# Mutating a minibinder against VorC

The target is the ketoisovalerate oxidoreductase subunit VorC from Methanothermobacter marburgensis.

Target sequence: MKKAYPVINRVECKACERCIIACPRKVLYMSNKINERGYHYVEYRGEGCNGCGNCYYTCPEINAIEVHIERCEDGDTDG

Starting minibinder: GGSSSPNRIVREAAKELKPLVMKAVKENGMSEDERMELIYLVKKSLFIIQQKELGEDTAKEIKKAVKKAGKLGKDALLKAIKKVVKKLQ

A model of the two together, with the target as the first chain:
């Protein structure tokens, strides 16, 4: 099983809202706060991402969104 | 050893690629549609690196392609990045 979540680079976000619209899980929203450039950046709700990457692909900025995928079952070989 | 995670490799590559891509877009007079296509192709290659857990050498290959082909014109640049994506798939 994999754990997936988006990471928003707040400074690079320009509030285009494409990622919010593209997210099938609706886990992204506009912050009431603004970044240093005056944009209401996007935030992640903290759960529910499925790792599809739609937000990443639709964002017009190269480095405003990352999609992190972590393996939850990476345990030790010895307990 | 998990010192160089795919997320870190892609993050660092994206950070370094942004100025290279923007420079190539500006120097080649690329339209908004051409810029969006280039950005999409670069992001697709980075996503493949992440998903297949490819290493830093592959990420460096993308940067090298943008630098070299960016000096040859927008058509050469787009063609070069498409070739990289196809190779990674």

Every structure and every change in binding described here is computed by a model, and none is measured.

## Lys18Val + Gln50Met

What happens when two polar binder residues, Lys18 in helix 1 and Gln50 in helix 2, turn hydrophobic? Predicted binding is weaker, so the starting design remains the incumbent, the best so far.

Lys18 forms a salt bridge with target Glu12, and Gln50 hydrogen-bonds to the backbone of target Val67. Val18 instead rests against target Ile62 and Asn63, and Met50 against target His68. The new packing apparently fails to repay the lost polar bonds.

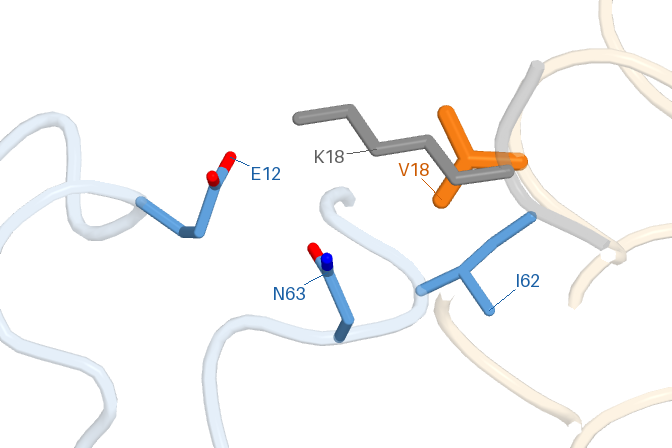
Lys18Val beside Glu12, Ile62 and Asn63, with the old side chain gray, the new one orange and these target residues blue. In every panel, a dashed line is a polar contact in that particular model; the text goes by what most predictions agree on, which may be fewer bonds.

## Arg11Lys + Leu72Lys

Do lysines at position 11 in helix 1 and position 72 in helix 3 make a difference? The prediction is essentially unchanged, and the incumbent stays.

Lys11 keeps arginine's packing and salt bridge with target Glu66, suggesting that either positive side chain serves. Position 72 has no lasting target contact before or after.

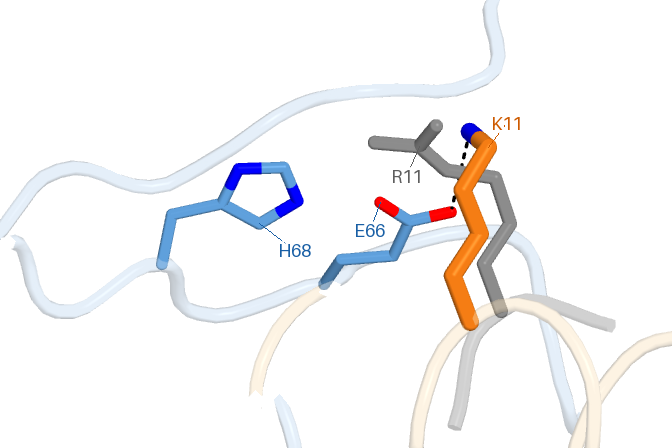
Arg11Lys with target Glu66 and His68.

## Phe47Pro + Glu53Gln

How does a proline in helix 2 fare, together with a neutralized loop residue? The variant comes out behind in the prediction.

Pro47 still meets target Tyr56 and Tyr57, but binder Gln50 loses its hydrogen bond to target Val67. Proline lacks a backbone NH and may distort the helix. Glu53 only grazes target Arg71, and Gln53 makes no persistent contact.

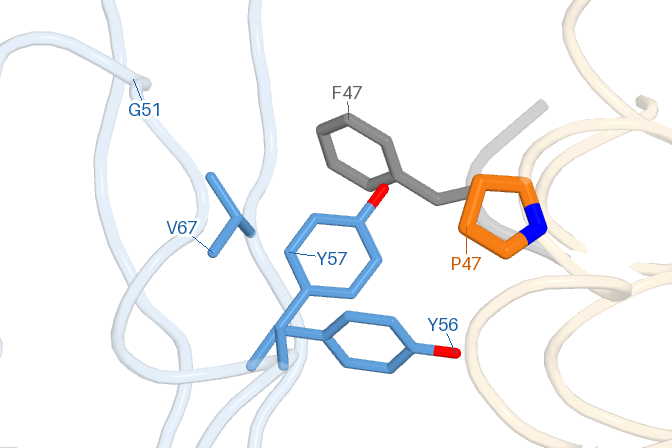
Phe47Pro with target Tyr56, Tyr57 and Val67.

## Arg11His + Lys43Val

What if Arg11 becomes histidine while Lys43, in helix 2, becomes valine? The predicted loss is large, and the model cannot place the binder reliably.

In the incumbent, Lys43 hydrogen-bonds to the backbone of target Tyr56, Cys59 and Glu61 and lies against Tyr56 and Ile62. Lysine's ammonium tip suits backbone carbonyls, and valine has no equivalent. Histidine, being mostly neutral, also puts the salt bridge to target Glu66 at risk.

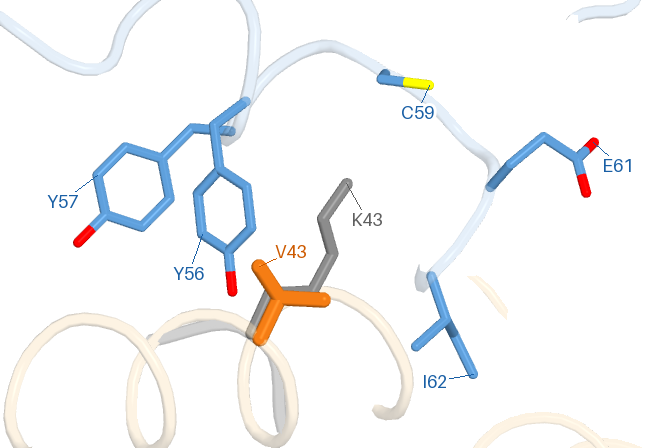
Lys43Val laid onto the incumbent's pose, with target Tyr56, Cys59 and Glu61.

## Lys18Ser + Phe47Val

And smaller side chains at positions 18 and 47? Predicted affinity falls.

Ser18 gives up the bridge to target Glu12, and Val47 reaches target Tyr56 but no longer Tyr57. The binder shifts, pairing its Glu32 with target Arg18 while losing contacts with target Val67 and His68. Either mutation could be responsible.

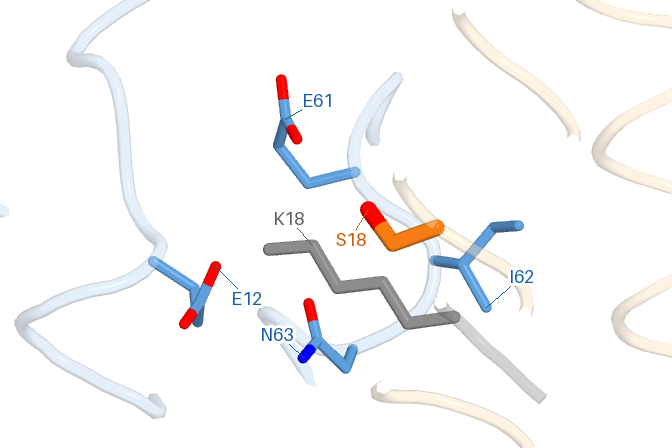
Lys18Ser with target Glu12, Ile62 and Asn63.

## Phe47Met

What does methionine alone do at position 47? It brings a predicted gain, and this variant becomes the incumbent.

Like phenylalanine, Met47 lies against target Tyr56 and Tyr57, and binder Lys43 now touches Tyr57 too. A long, flexible hydrophobic chain may fit these rings better than a rigid phenyl group, while offering reach that valine and proline lack.

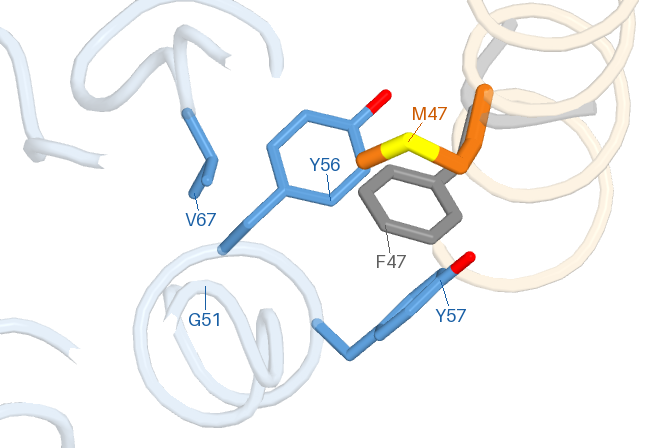
Phe47Met with target Tyr56, Tyr57 and Val67.

## Asn7Ser + Lys43Val

With Met47 in place, how does valine at 43 fare alongside serine at 7 in helix 1? Predicted binding is far weaker, with no dependable placement of the binder.

The incumbent's Asn7 touches target His68, whereas its Lys43 holds the target backbone. Val43 has now accompanied a large loss with different partners, which casts suspicion on it.

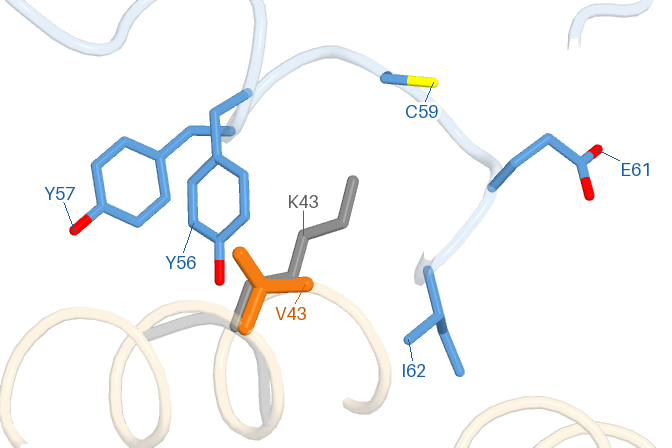
Lys43Val superimposed on the incumbent's pose, near target Tyr56, Cys59 and Glu61.

## Ala14Gln + Lys43Met

What about methionine at 43, with glutamine at 14 in helix 1? Predicted affinity falls steeply, and the arrangement of the complex is uncertain.

Methionine approaches lysine's length, but its side chain cannot donate hydrogen bonds. Ala14 just brushes target Ile62 and Asn63, so the larger glutamine might also crowd them.

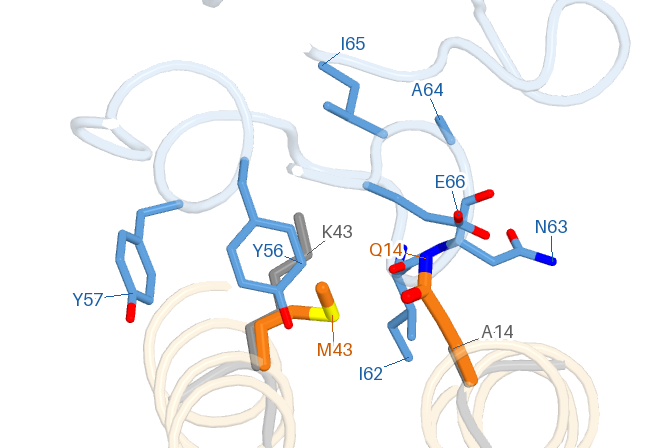
Ala14Gln + Lys43Met laid onto the incumbent's pose, with target Tyr56, Ile62 and Asn63.

## Asn7Ser + Lys43Met

Does the answer change when Met43 is paired with Ser7? This variant also comes out far behind in the prediction, without a trustworthy pose.

Ala14 is intact here, so crowding at that position cannot explain both results. The missing ammonium group at 43 is the likelier common cause.

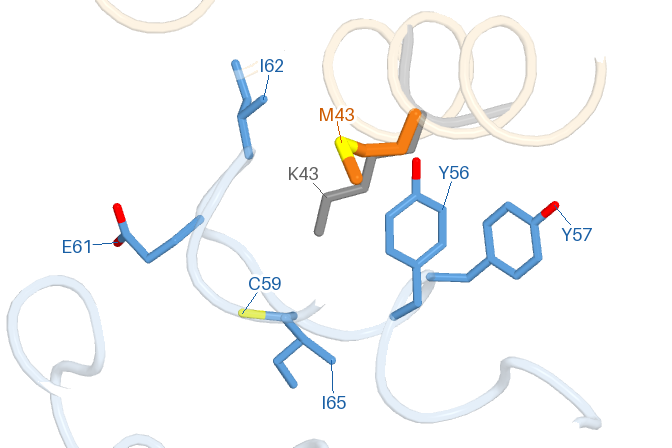
Lys43Met overlaid on the incumbent's pose, with target Tyr56, Cys59 and Glu61.

## Leu17Lys + Glu53Arg

What comes of positive charges at 17 in helix 1 and at loop position 53? The result is a large predicted loss.

Glu53 has no stable contact in the incumbent, but Arg53 presses against target Arg71, where like charges probably repel. Position 17 only skims target Ile62 with either residue, although losing leucine could disturb the binder's own packing.

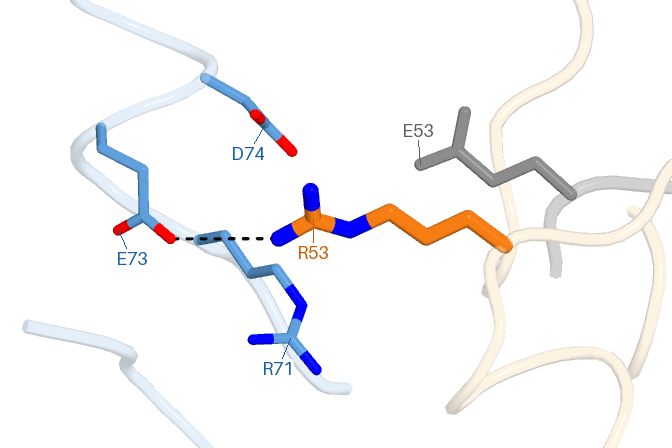
Glu53Arg with target Arg71, Glu73 and Asp74.

## Val21Met + Lys43Leu

Suppose leucine takes position 43 and methionine takes 21 in helix 1: what follows? Predicted binding is much weaker.

The binder docks differently. Position 21 moves from target Ile62 to Tyr56, and Leu43 sits against target Tyr56 and Val67 without lysine's hydrogen bonds. Hydrophobic contact seems insufficient to hold the original orientation.

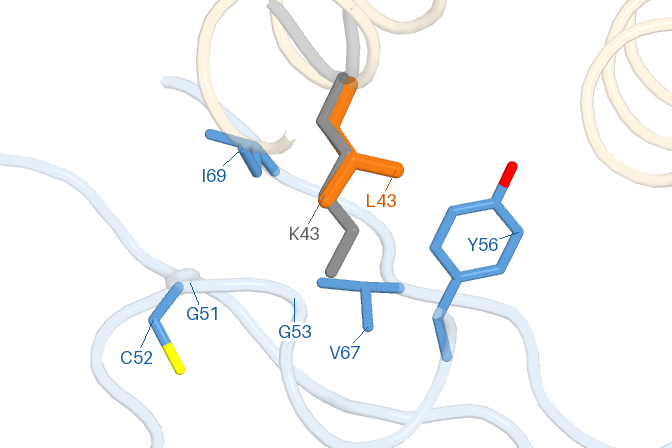
Lys43Leu with the old binder laid onto the new pose, beside target Tyr56, Val67 and Ile69.

## Asn7Ile + Ile9Val

How do isoleucine at 7 and valine at 9, early in helix 1, compare with the incumbent? Predicted affinity rises, and both mutations are carried forward with Met47.

Asn7 meets only target His68, while Ile7 also lies along Glu66, whose carbon stem can accept hydrophobic packing. Position 9 makes no sustained target contact either way. Ile7 is therefore the more plausible contributor, though no variant isolates it.

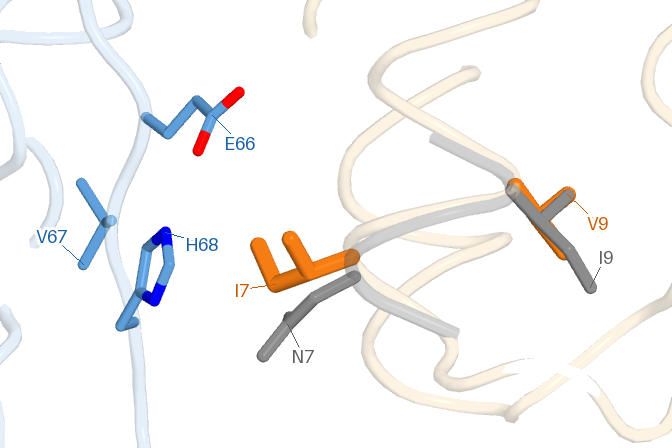
Asn7Ile + Ile9Val with target Glu66, Val67 and His68.

## Met36Val + Ile39Leu

Does reshaping two hydrophobic residues in helix 2 matter? It produces a predicted loss.

In this incumbent, Met36 reaches target Arg18 and Pro60, and the shorter Val36 loses both. Leu39 retains isoleucine's contacts with target Pro60 and Ile62, but binder Val21 leaves Ile62. Reduced reach at 36 is a reasonable, unproven explanation.

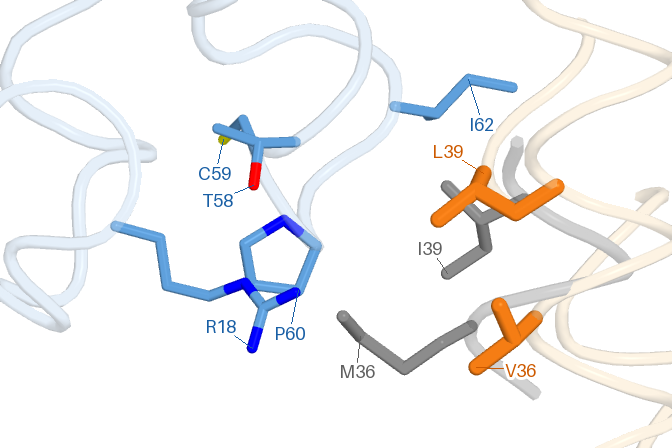
Met36Val + Ile39Leu with target Arg18, Pro60 and Ile62.

## Arg35Val + Ile39Val

What about valines at 35 and 39 on the same helix? Predicted binding stays about level, so the incumbent is kept.

Arg35's hydrogen bond to the backbone of target Pro60 disappears, and Val39 keeps target Ile62 while releasing Pro60. These particular contacts with Pro60 appear dispensable.

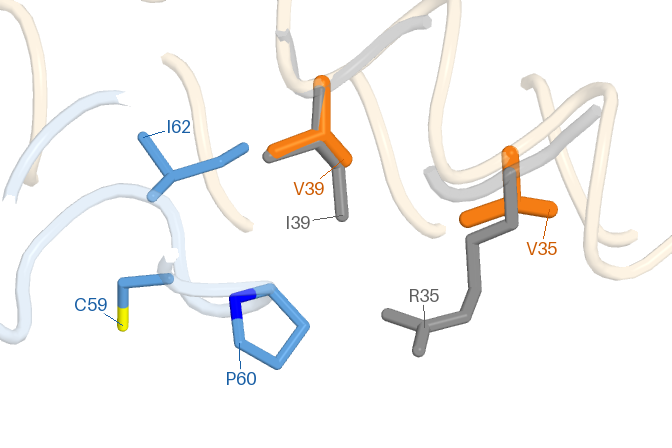
Arg35Val + Ile39Val with target Cys59, Pro60 and Ile62.

## Arg11Glu + Lys43Leu

What follows from reversing the charge at 11 while placing leucine at 43? Predicted affinity drops sharply, and the model settles on no reliable complex.

In the incumbent's orientation, Glu11 would face the similarly negative target Glu66, and Leu43 would lack lysine's bonding tip. Both could contribute.

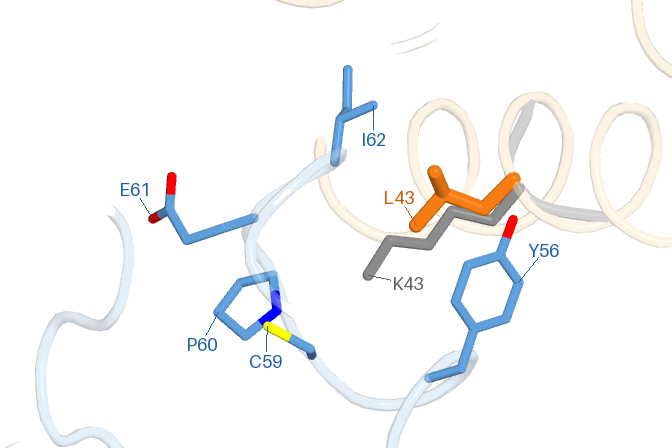
Lys43Leu laid onto the incumbent's pose, with target Tyr56, Cys59 and Glu61.

## Arg11Lys + Lys43Gly

And if 11 stays positive, as lysine, while 43 becomes glycine? Again the predicted loss is large and the pose unresolved.

Lys11 preserves the bridge to target Glu66 in an earlier variant, so Gly43 is the probable cause. Glycine removes the side chain's bonds and packing, and it tends to loosen helices.

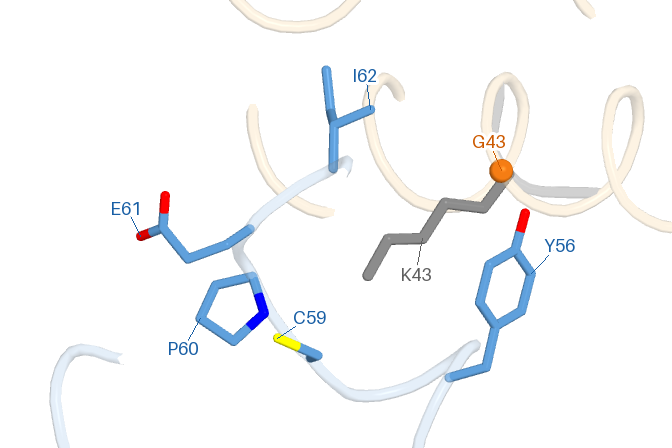
Lys43Gly superimposed on the incumbent's pose, with target Tyr56, Cys59 and Glu61.

## Lys18Tyr

How does an aromatic ring at 18 fare on its own? It comes out far behind in the prediction.

Tyr18 trades the salt bridge with target Glu12 for contact with target Ile62. The valine and serine variants also lose that bridge and trail, suggesting that the charge matters. The contacts do not explain why this loss is larger.

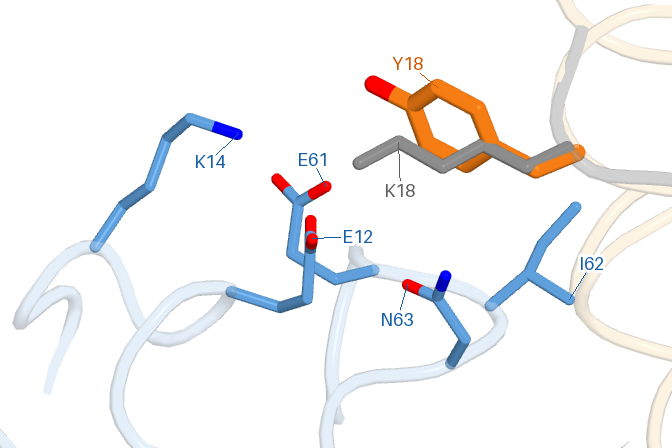
Lys18Tyr with target Glu12, Ile62 and Asn63.

## Ser3Pro + Lys44Val

What do proline in the N-terminal loop and valine at 44 in helix 2 bring? Predicted binding is stronger, making this the new incumbent.

By now Lys44 only glances off target Tyr57, whereas Val44 nestles against it, plausibly because a compact nonpolar group suits the ring. Binder Met36 loses its contact with target Pro60. Position 3 has no regular target contact in either form, but an indirect contribution from proline remains possible.

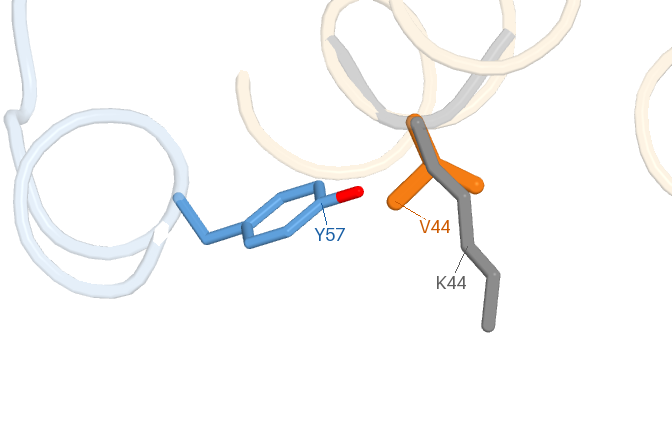
Lys44Val with target Tyr57.

## Val44Tyr + Met47Ile

What if 44 grows into tyrosine and 47 becomes the branched isoleucine? Predicted affinity falls a long way, and the incumbent stands.

Tyr44 no longer engages the target, and Ile47 keeps only target Tyr56, so both positions let go of Tyr57. Binder Ile39 also loses target Pro60. Shape seems to matter here as well as hydrophobicity.

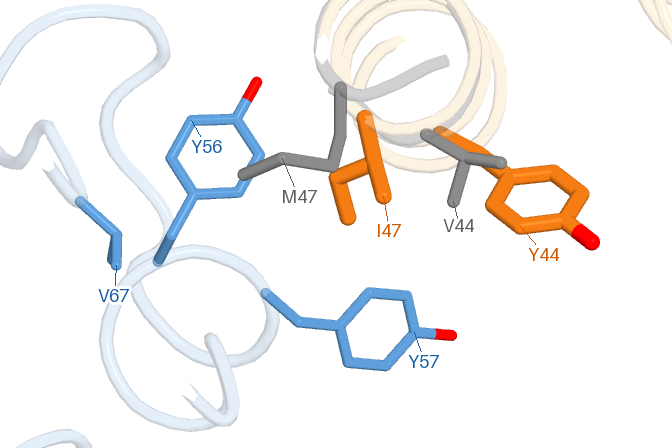
Val44Tyr + Met47Ile with target Tyr56, Tyr57 and Val67.

## Ser3Pro + Asn7Ile + Ile9Val + Lys44Val + Phe47Met

The best design overall carries these mutations. It comes out far ahead of the start in the prediction, and its interface is modelled with confidence.

Final sequence: GGPSSPIRVVREAAKELKPLVMKAVKENGMSEDERMELIYLVKVSLMIIQQKELGEDTAKEIKKAVKKAGKLGKDALLKAIKKVVKKLQ

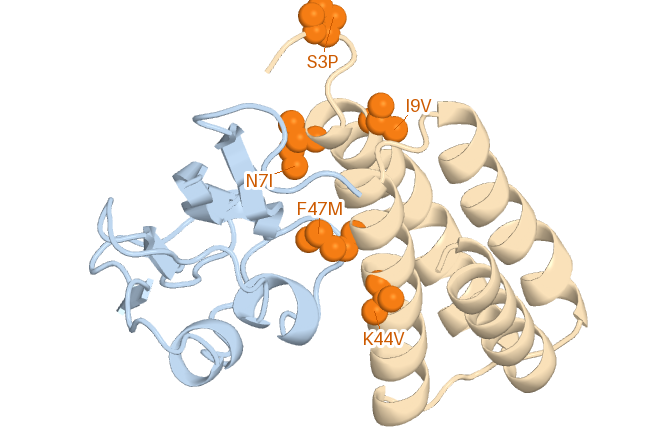
The final complex, with the target pale blue, the binder pale orange and side chains that differ from the start as orange spheres.

So what does VorC want from a binder? Above all, the predictions favor Lys43, bonded to the backbone of target Tyr56, Cys59 and Glu61. Every variant replacing it falls far behind, although each carries a second mutation. They also favor keeping Lys18 opposite target Glu12, arginine or lysine at 11 opposite target Glu66, and probably Gln50 at the backbone of target Val67.

Around these polar contacts, the predictions favor well-fitted hydrophobic side chains: flexible Met47 against target Tyr56 and Tyr57, compact Val44 joining binder Tyr40 at Tyr57, and Ile7 against target Glu66 and His68. Binder Val21 and isoleucine or valine at 39 cover target Ile62, and methionine's reach at 36 seems worth retaining.

They disfavor trading the polar bonds at 18 or 43 for packing alone. Judging from paired mutations, they also disfavor proline or β-branched residues at 47, a bulky ring at 44, and a positive charge at 53 beside target Arg71.